The target is the cell division protein ZapA from Hyphomicrobiales.

Target sequence: MAQLAVTIAGRVYRLACDEGEEARLGDLAQLVDAKIEGMRQRFGEIGDQRLSIMAAITLADEWAEANNRARELEAELSRLKSGPAGGVPGRDEWADRIAVSLGEAALRIERVAQDLNAAGRE

Starting minibinder sequence: SPILAGFYRDVREPFARLQAASEGLPSVRRLLATIDRQFDRVGELLEEIDRAQREGRPVDPAAVDEIPQILDVDLPATLARLTVVAAEERAAAA

All structures and binding effects described here are computed rather than measured, and would need confirming by experiment.

Does p.Arg90Tyr bring about stronger binding than that of the starting design? Yes, stronger binding is predicted. In helix 3 of the binder, Arg90 forms a salt bridge with the target's Asp115 and rests against its Ala119. Tyrosine gives up the salt bridge and lies over both Ala119 and Gly120, small residues that plausibly leave room for a flat ring.

The whole binder also shifts. Among other changes, its Gln53 reaches target Trp94 and its Asp65 pairs with target Arg97, while its Val28 leaves target Leu116. The gain may therefore owe as much to the new pose as to the ring. This mutant becomes the running best.

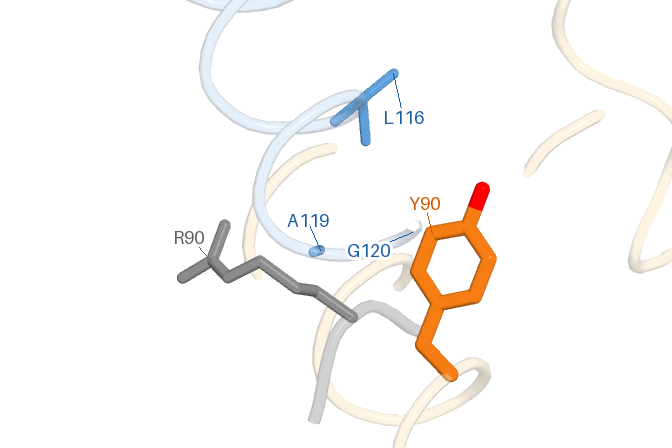
The p.Arg90Tyr site, with the old side chain in gray, the new one in orange, and target residues Leu116, Ala119 and Gly120 in blue. Each close-up shows one of several predicted models, with close polar atoms joined by dashes; the text counts only contacts that most of the models share.

What is your best estimate: does p.Leu71His strengthen, weaken or preserve binding? It weakens it greatly, by this estimate. Leu71, in binder helix 3, sits against the target's Ser101 and Leu102. With histidine there, the binder cannot be placed reliably on the target, so there are no new contacts to read. A likely reason is that a polar ring, which needs hydrogen-bond partners when buried, is a poor neighbour for the target's leucine. Leu71 stays.

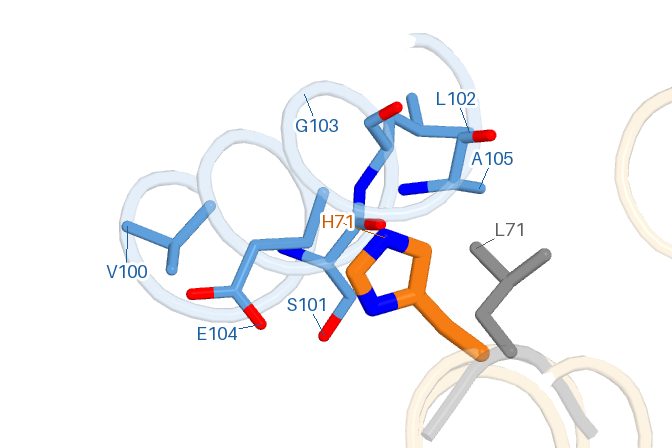
Binder mutation p.Leu71His beside the target stretch from Val100 to Ala105.

For binding to the target, is the p.Pro68Trp mutant an upgrade or a downgrade? A predicted downgrade. In the running best, Pro68 of helix 3 touches target Arg97. The much larger tryptophan spreads over the target's Trp94, Arg97 and Ile98, and the binder moves, picking up contacts with target Trp63, Asn67 and Asn68. The salt bridge between binder Asp65 and target Arg97 is lost. The bulky ring seems to force a less favorable fit despite the added contacts, and the mutation is dropped.

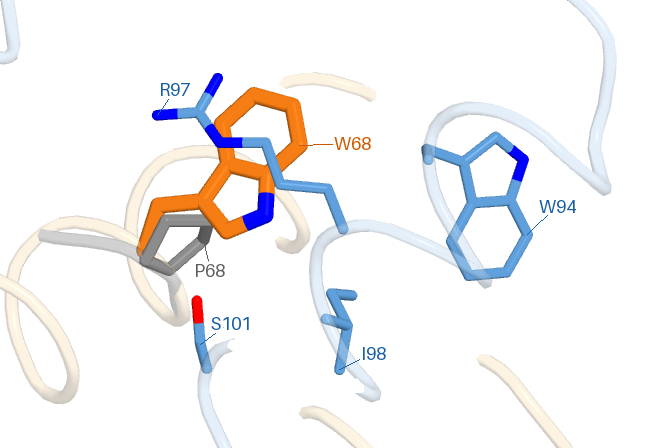
Binder mutation p.Pro68Trp with target residues Trp94, Arg97, Ile98 and Ser101.

How would you rate p.Asp72Pro: helps, hurts or neutral? It hurts badly in the prediction. Asp72, in helix 3, hydrogen-bonds to target Ser101 and lies near the like charge of target Glu104. The mutant yields no trustworthy bound arrangement. Proline cannot make that side-chain hydrogen bond, and it also lacks the backbone amide hydrogen that a helix relies on. Placed directly beside binder Leu71, it may distort an important stretch of the binding face. Asp72 is kept.

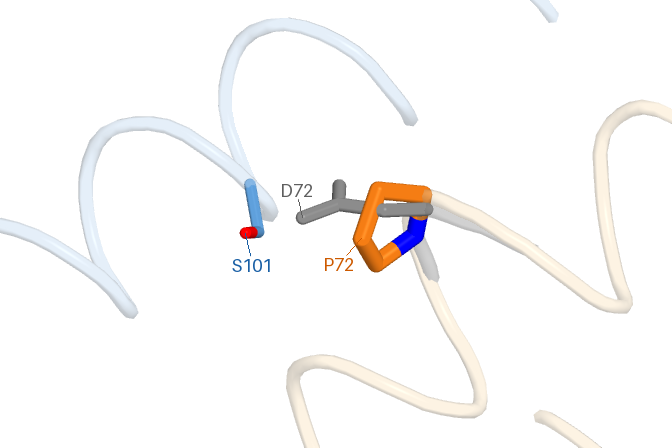
Binder mutation p.Asp72Pro next to target Ser101.

Does p.Leu79Trp raise, lower or preserve binding to the target? It lowers predicted binding sharply. Leu79 extends from helix 3 to meet the target's Arg108, Ile109 and Val112. Once it becomes tryptophan, no dependable model of the complex emerges. Both side chains are hydrophobic, so size and shape are the likelier problem: the rigid double ring probably cannot fit where leucine does. The running best is unchanged.

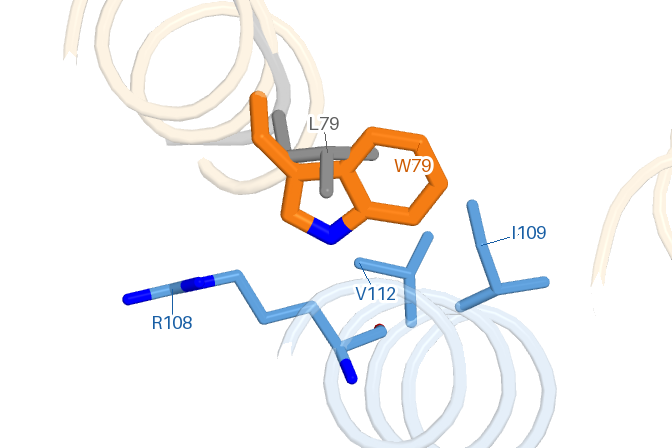
Binder mutation p.Leu79Trp among target residues Arg108, Ile109 and Val112.

Is there any binding benefit from p.Pro14Ala? Yes, a predicted benefit. Pro14, in binder helix 1, only grazes target Ile109, whereas alanine nestles against the target's Ala106, Ile109 and Glu110. Nearer the start of the helix, binder Leu4 gains target Ile98 and Ala99, and binder Phe7 also reaches Ala99. Some contacts lapse, including binder Phe15 with target Ile109 and binder Leu79 with target Val112.

Alanine favors a regular helix and takes up little room, which may let helix 1 lie more snugly along the target. The mutation joins p.Arg90Tyr in the running best.

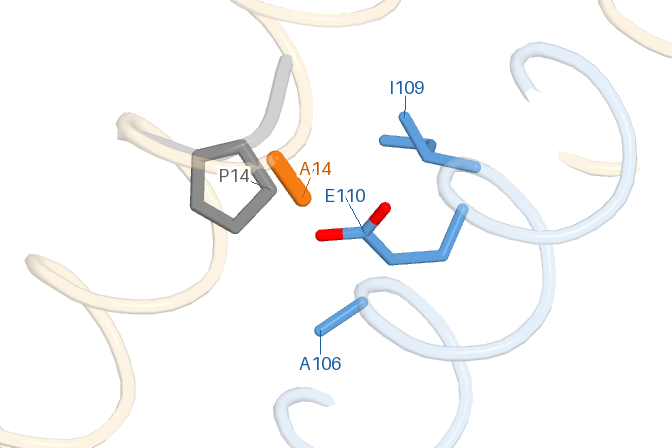
Binder mutation p.Pro14Ala facing target residues Ala106, Ile109 and Glu110.

Does p.Phe39Leu bring about stronger binding than that of the running best? Yes, the modelled binding is stronger. Phe39, in binder helix 2, presses on target Ile109, which the smaller leucine hardly reaches. That local change does not explain the gain. Elsewhere, binder Val11 regains target Leu102 while leaving target Ala105, and binder Leu79 regains target Val112. Removing the ring may allow helices 1 and 3 to settle better against the target. The mutation is carried forward with p.Pro14Ala and p.Arg90Tyr.

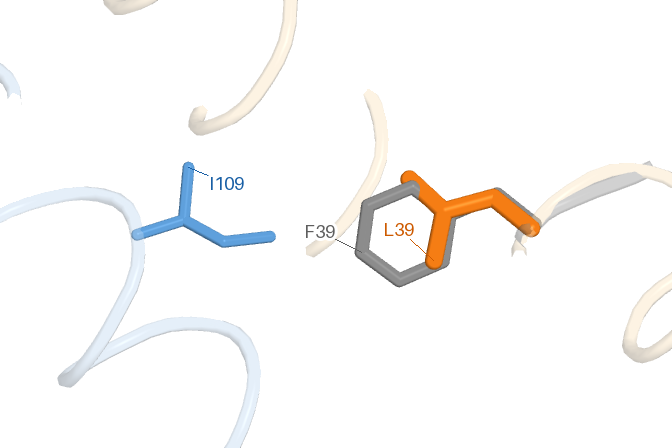
Binder mutation p.Phe39Leu near target Ile109.

Would you estimate that p.Leu18Tyr strengthens, weakens or preserves binding? It weakens it by a wide margin, on this estimate. Leu18, in helix 1, fits against a nonpolar patch formed by the target's Ile109, Val112 and Ala113. Tyrosine keeps Ala113 and reaches target Leu116, but loses Ile109 and Val112. Nearby, binder Ala14 parts from target Ala106 and binder Ala21 from target Ala113. The long, hydroxyl-tipped ring appears too big for the patch, and contacts gained elsewhere do not compensate. Leu18 remains.

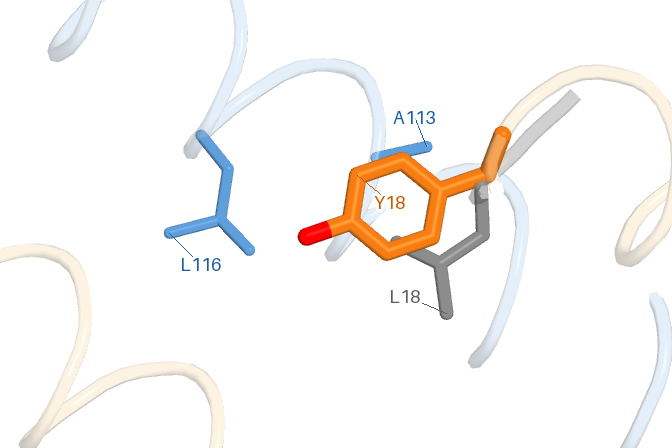
Binder mutation p.Leu18Tyr with target residues Ala113 and Leu116.

Is the p.Arg17Gln mutant an upgrade or a downgrade for binding? Neither; it is computed to be a sideways move. Arg17, in helix 1, lies against target Glu110 and forms a salt bridge with it. Neutral glutamine only brushes the target's Glu110 and Ala113, while binder Ala14 picks up contact with Glu110. The salt bridge seems to add little, as often happens when water competes for both charges. The running best keeps Arg17.

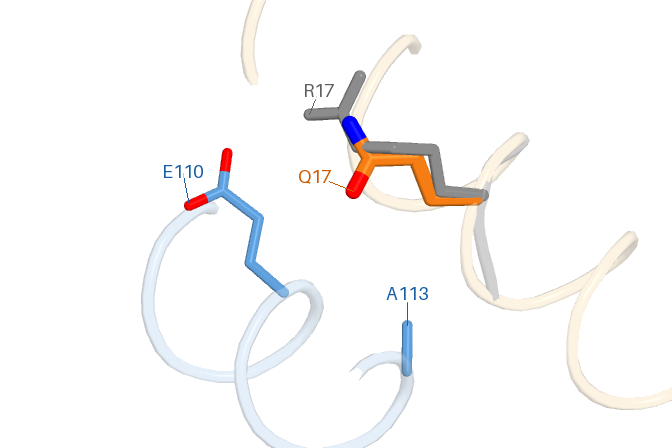
Binder mutation p.Arg17Gln beside target residues Glu110 and Ala113.

Does p.Arg17Lys help, hurt or come out neutral? Neutral, according to the prediction. Lysine retains the positive charge and the salt bridge to target Glu110, but not arginine's close packing against that residue. The shape of the charged side chain apparently matters little here, and the mutation is not adopted.

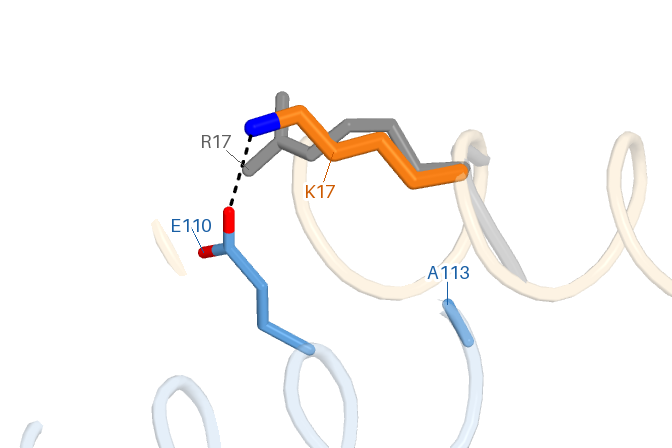
Binder mutation p.Arg17Lys beside target residues Glu110 and Ala113.

Can you say whether p.Ile67Phe raises, lowers or preserves binding? It is expected to preserve it. Ile67, in helix 3, contacts target Ile98, and phenylalanine does the same with no change elsewhere. This position seems to have room for either a branched or an aromatic hydrophobic group, though the ring finds no new partner. Ile67 stays in the running best.

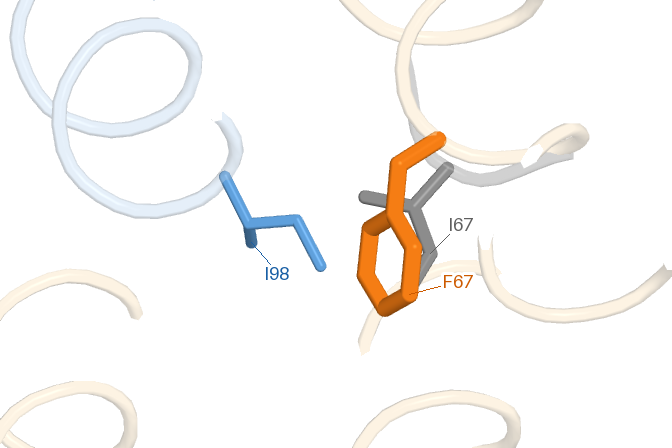
Binder mutation p.Ile67Phe next to target Ile98.

Any binding benefit from p.Pro76Tyr? No predicted benefit, and no harm. Pro76, in helix 3, rests on target Arg108. Tyrosine holds that contact and adds target Trp63, which lies outside the helix that the binder mainly grips. The extra aromatic contact seems to be worth little, and replacing a helical proline does not always improve the prediction. The mutation is left out.

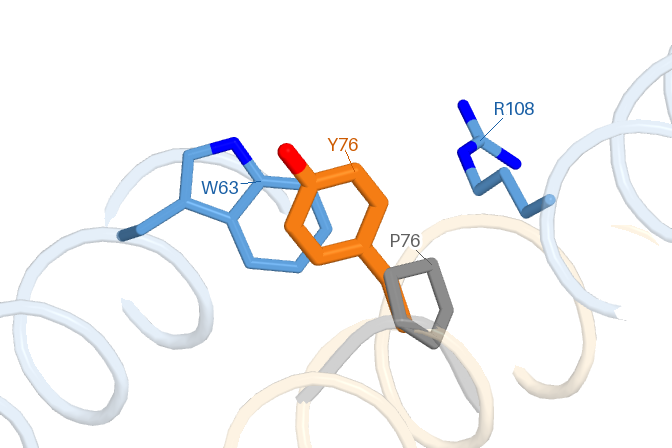
Binder mutation p.Pro76Tyr with target residues Trp63 and Arg108.

Does p.Asp72Ser give stronger binding than that of the running best? No; predicted binding is about the same. Serine loses aspartate's hydrogen bond to target Ser101 and makes only glancing contact there, but it also removes a negative charge from beside target Glu104. These effects may cancel, or both may be small. Either way, the result suggests that proline's large penalty at this helix 3 position comes from its effect on the backbone more than from the missing hydrogen bond. Asp72 is retained.

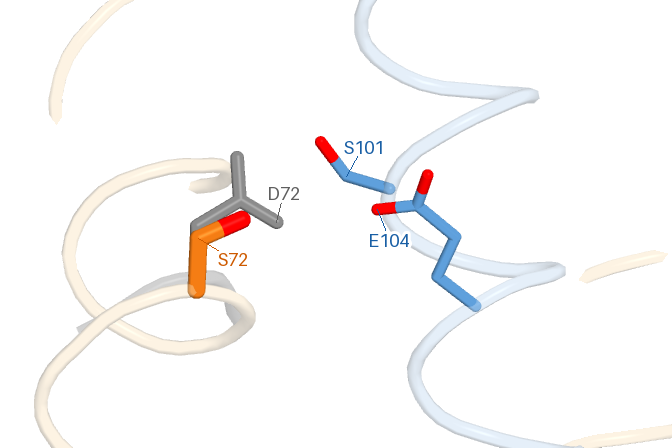
Binder mutation p.Asp72Ser near target residues Ser101 and Glu104.

By your best estimate, does p.Phe7Ile strengthen, weaken or preserve binding? It preserves it, as modelled. Phe7, in helix 1, covers the target's Ala99, Leu102 and Gly103. Isoleucine keeps Ala99 and Leu102 but falls short of Gly103, while the neighbouring binder Tyr8 comes into contact with Leu102. A smaller hydrophobic residue seems sufficient, perhaps with that neighbour's help. The running best keeps Phe7.

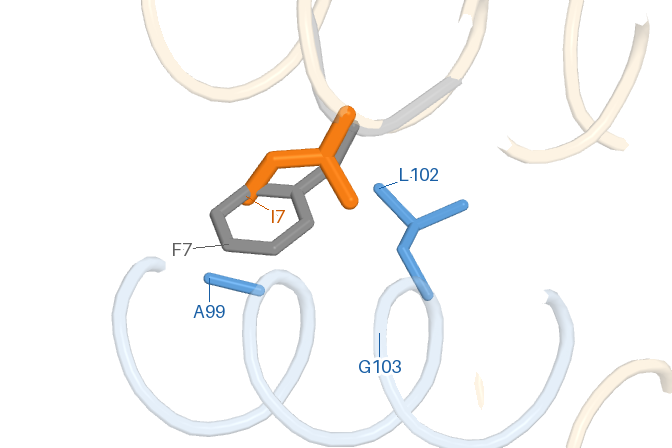
Binder mutation p.Phe7Ile facing target residues Ala99, Leu102 and Gly103.

Is p.Tyr90Arg, which restores the starting residue, an upgrade or a downgrade? Neither; the prediction hardly moves. In the running best, Tyr90 of helix 3 hydrogen-bonds to the backbone of target Leu116 and covers target Ala119 and Gly120. Arginine also bonds to that backbone and keeps Ala119, losing only Gly120.

Tyrosine's earlier advantage does not show up now that Ala14 and Leu39 are present, possibly because the binder now sits where either side chain can reach the target backbone. The value of a mutation can depend on the rest of the design. Tyr90 stays.

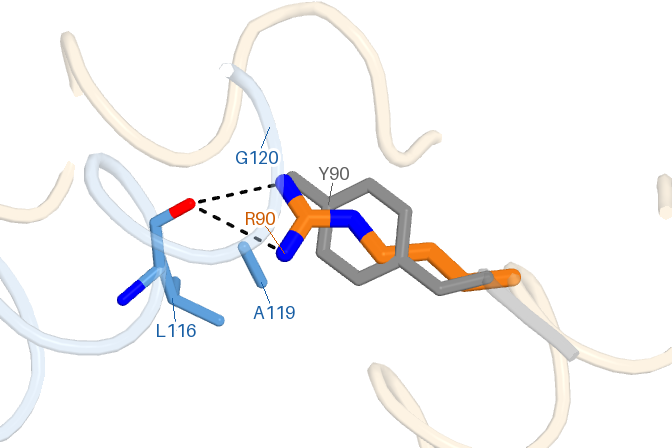
Binder mutation p.Tyr90Arg with target residues Leu116, Ala119 and Gly120.

How does p.Arg17Tyr rate: helpful, harmful or neutral? Neutral, as computed. Tyrosine trades the salt bridge with target Glu110 for contact with target Ala113, and binder Ala14 again meets Glu110. With glutamine, lysine and tyrosine all faring about as well as arginine, this helix 1 position looks permissive. The running best does not change.

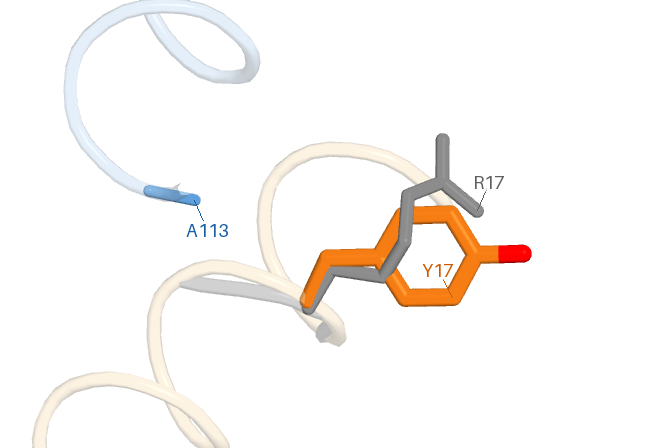
Binder mutation p.Arg17Tyr next to target Ala113.

Will p.Leu79His raise, lower or preserve binding to the target? It is predicted to lower it. Histidine at this helix 3 position still touches the target's Arg108 and Ile109 but loses leucine's contact with Val112, and binder Leu75 comes away from target Ala105. The penalty is milder than with tryptophan. Taken together, the two mutants suggest a site suited to a medium-sized aliphatic side chain, where a polar ring fits poorly and a bulky one fits worse. Leu79 is kept.

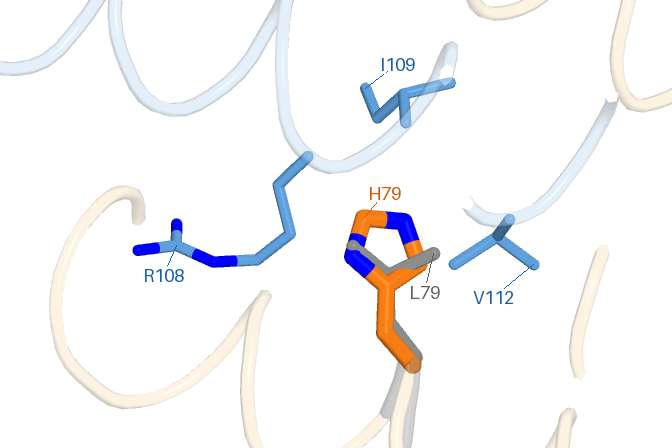
Binder mutation p.Leu79His among target residues Arg108, Ile109 and Val112.

The best design overall carries p.Pro14Ala, p.Phe39Leu and p.Arg90Tyr. It is predicted to bind far better than the starting design, and its interface is modelled with confidence.

Final sequence: SPILAGFYRDVREAFARLQAASEGLPSVRRLLATIDRQLDRVGELLEEIDRAQREGRPVDPAAVDEIPQILDVDLPATLARLTVVAAEEYAAAA

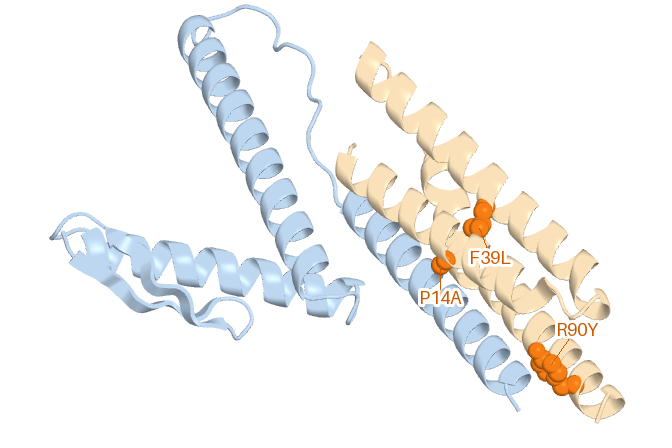
The whole final complex, with the target in pale blue, the binder in pale orange, and the side chains that differ from the start as orange spheres.

The predictions favor a binder that lays a mostly nonpolar face, built from helices 1 and 3, along the ZapA helix from Trp94 to Gly120. Leucines appear to carry the center of that face: binder Leu18 on target Ile109, Val112 and Ala113, binder Leu71 on target Ser101 and Leu102, and binder Leu79 on target Arg108, Ile109 and Val112. Near target Ile109, modest size is preferred, with helix-friendly alanine at binder position 14 and leucine over phenylalanine at 39.

Other binder positions allow more choice. Positions 7 and 67 accept either isoleucine or phenylalanine. Position 90 suits tyrosine, although in the final setting arginine also reaches the target backbone and does about as well. Position 17 does not need its salt bridge, 72 accepts serine, and 76 accepts tyrosine. The changes to avoid, by these predictions, are bulky or polar rings in place of the central leucines, tryptophan at 68 and proline at 72.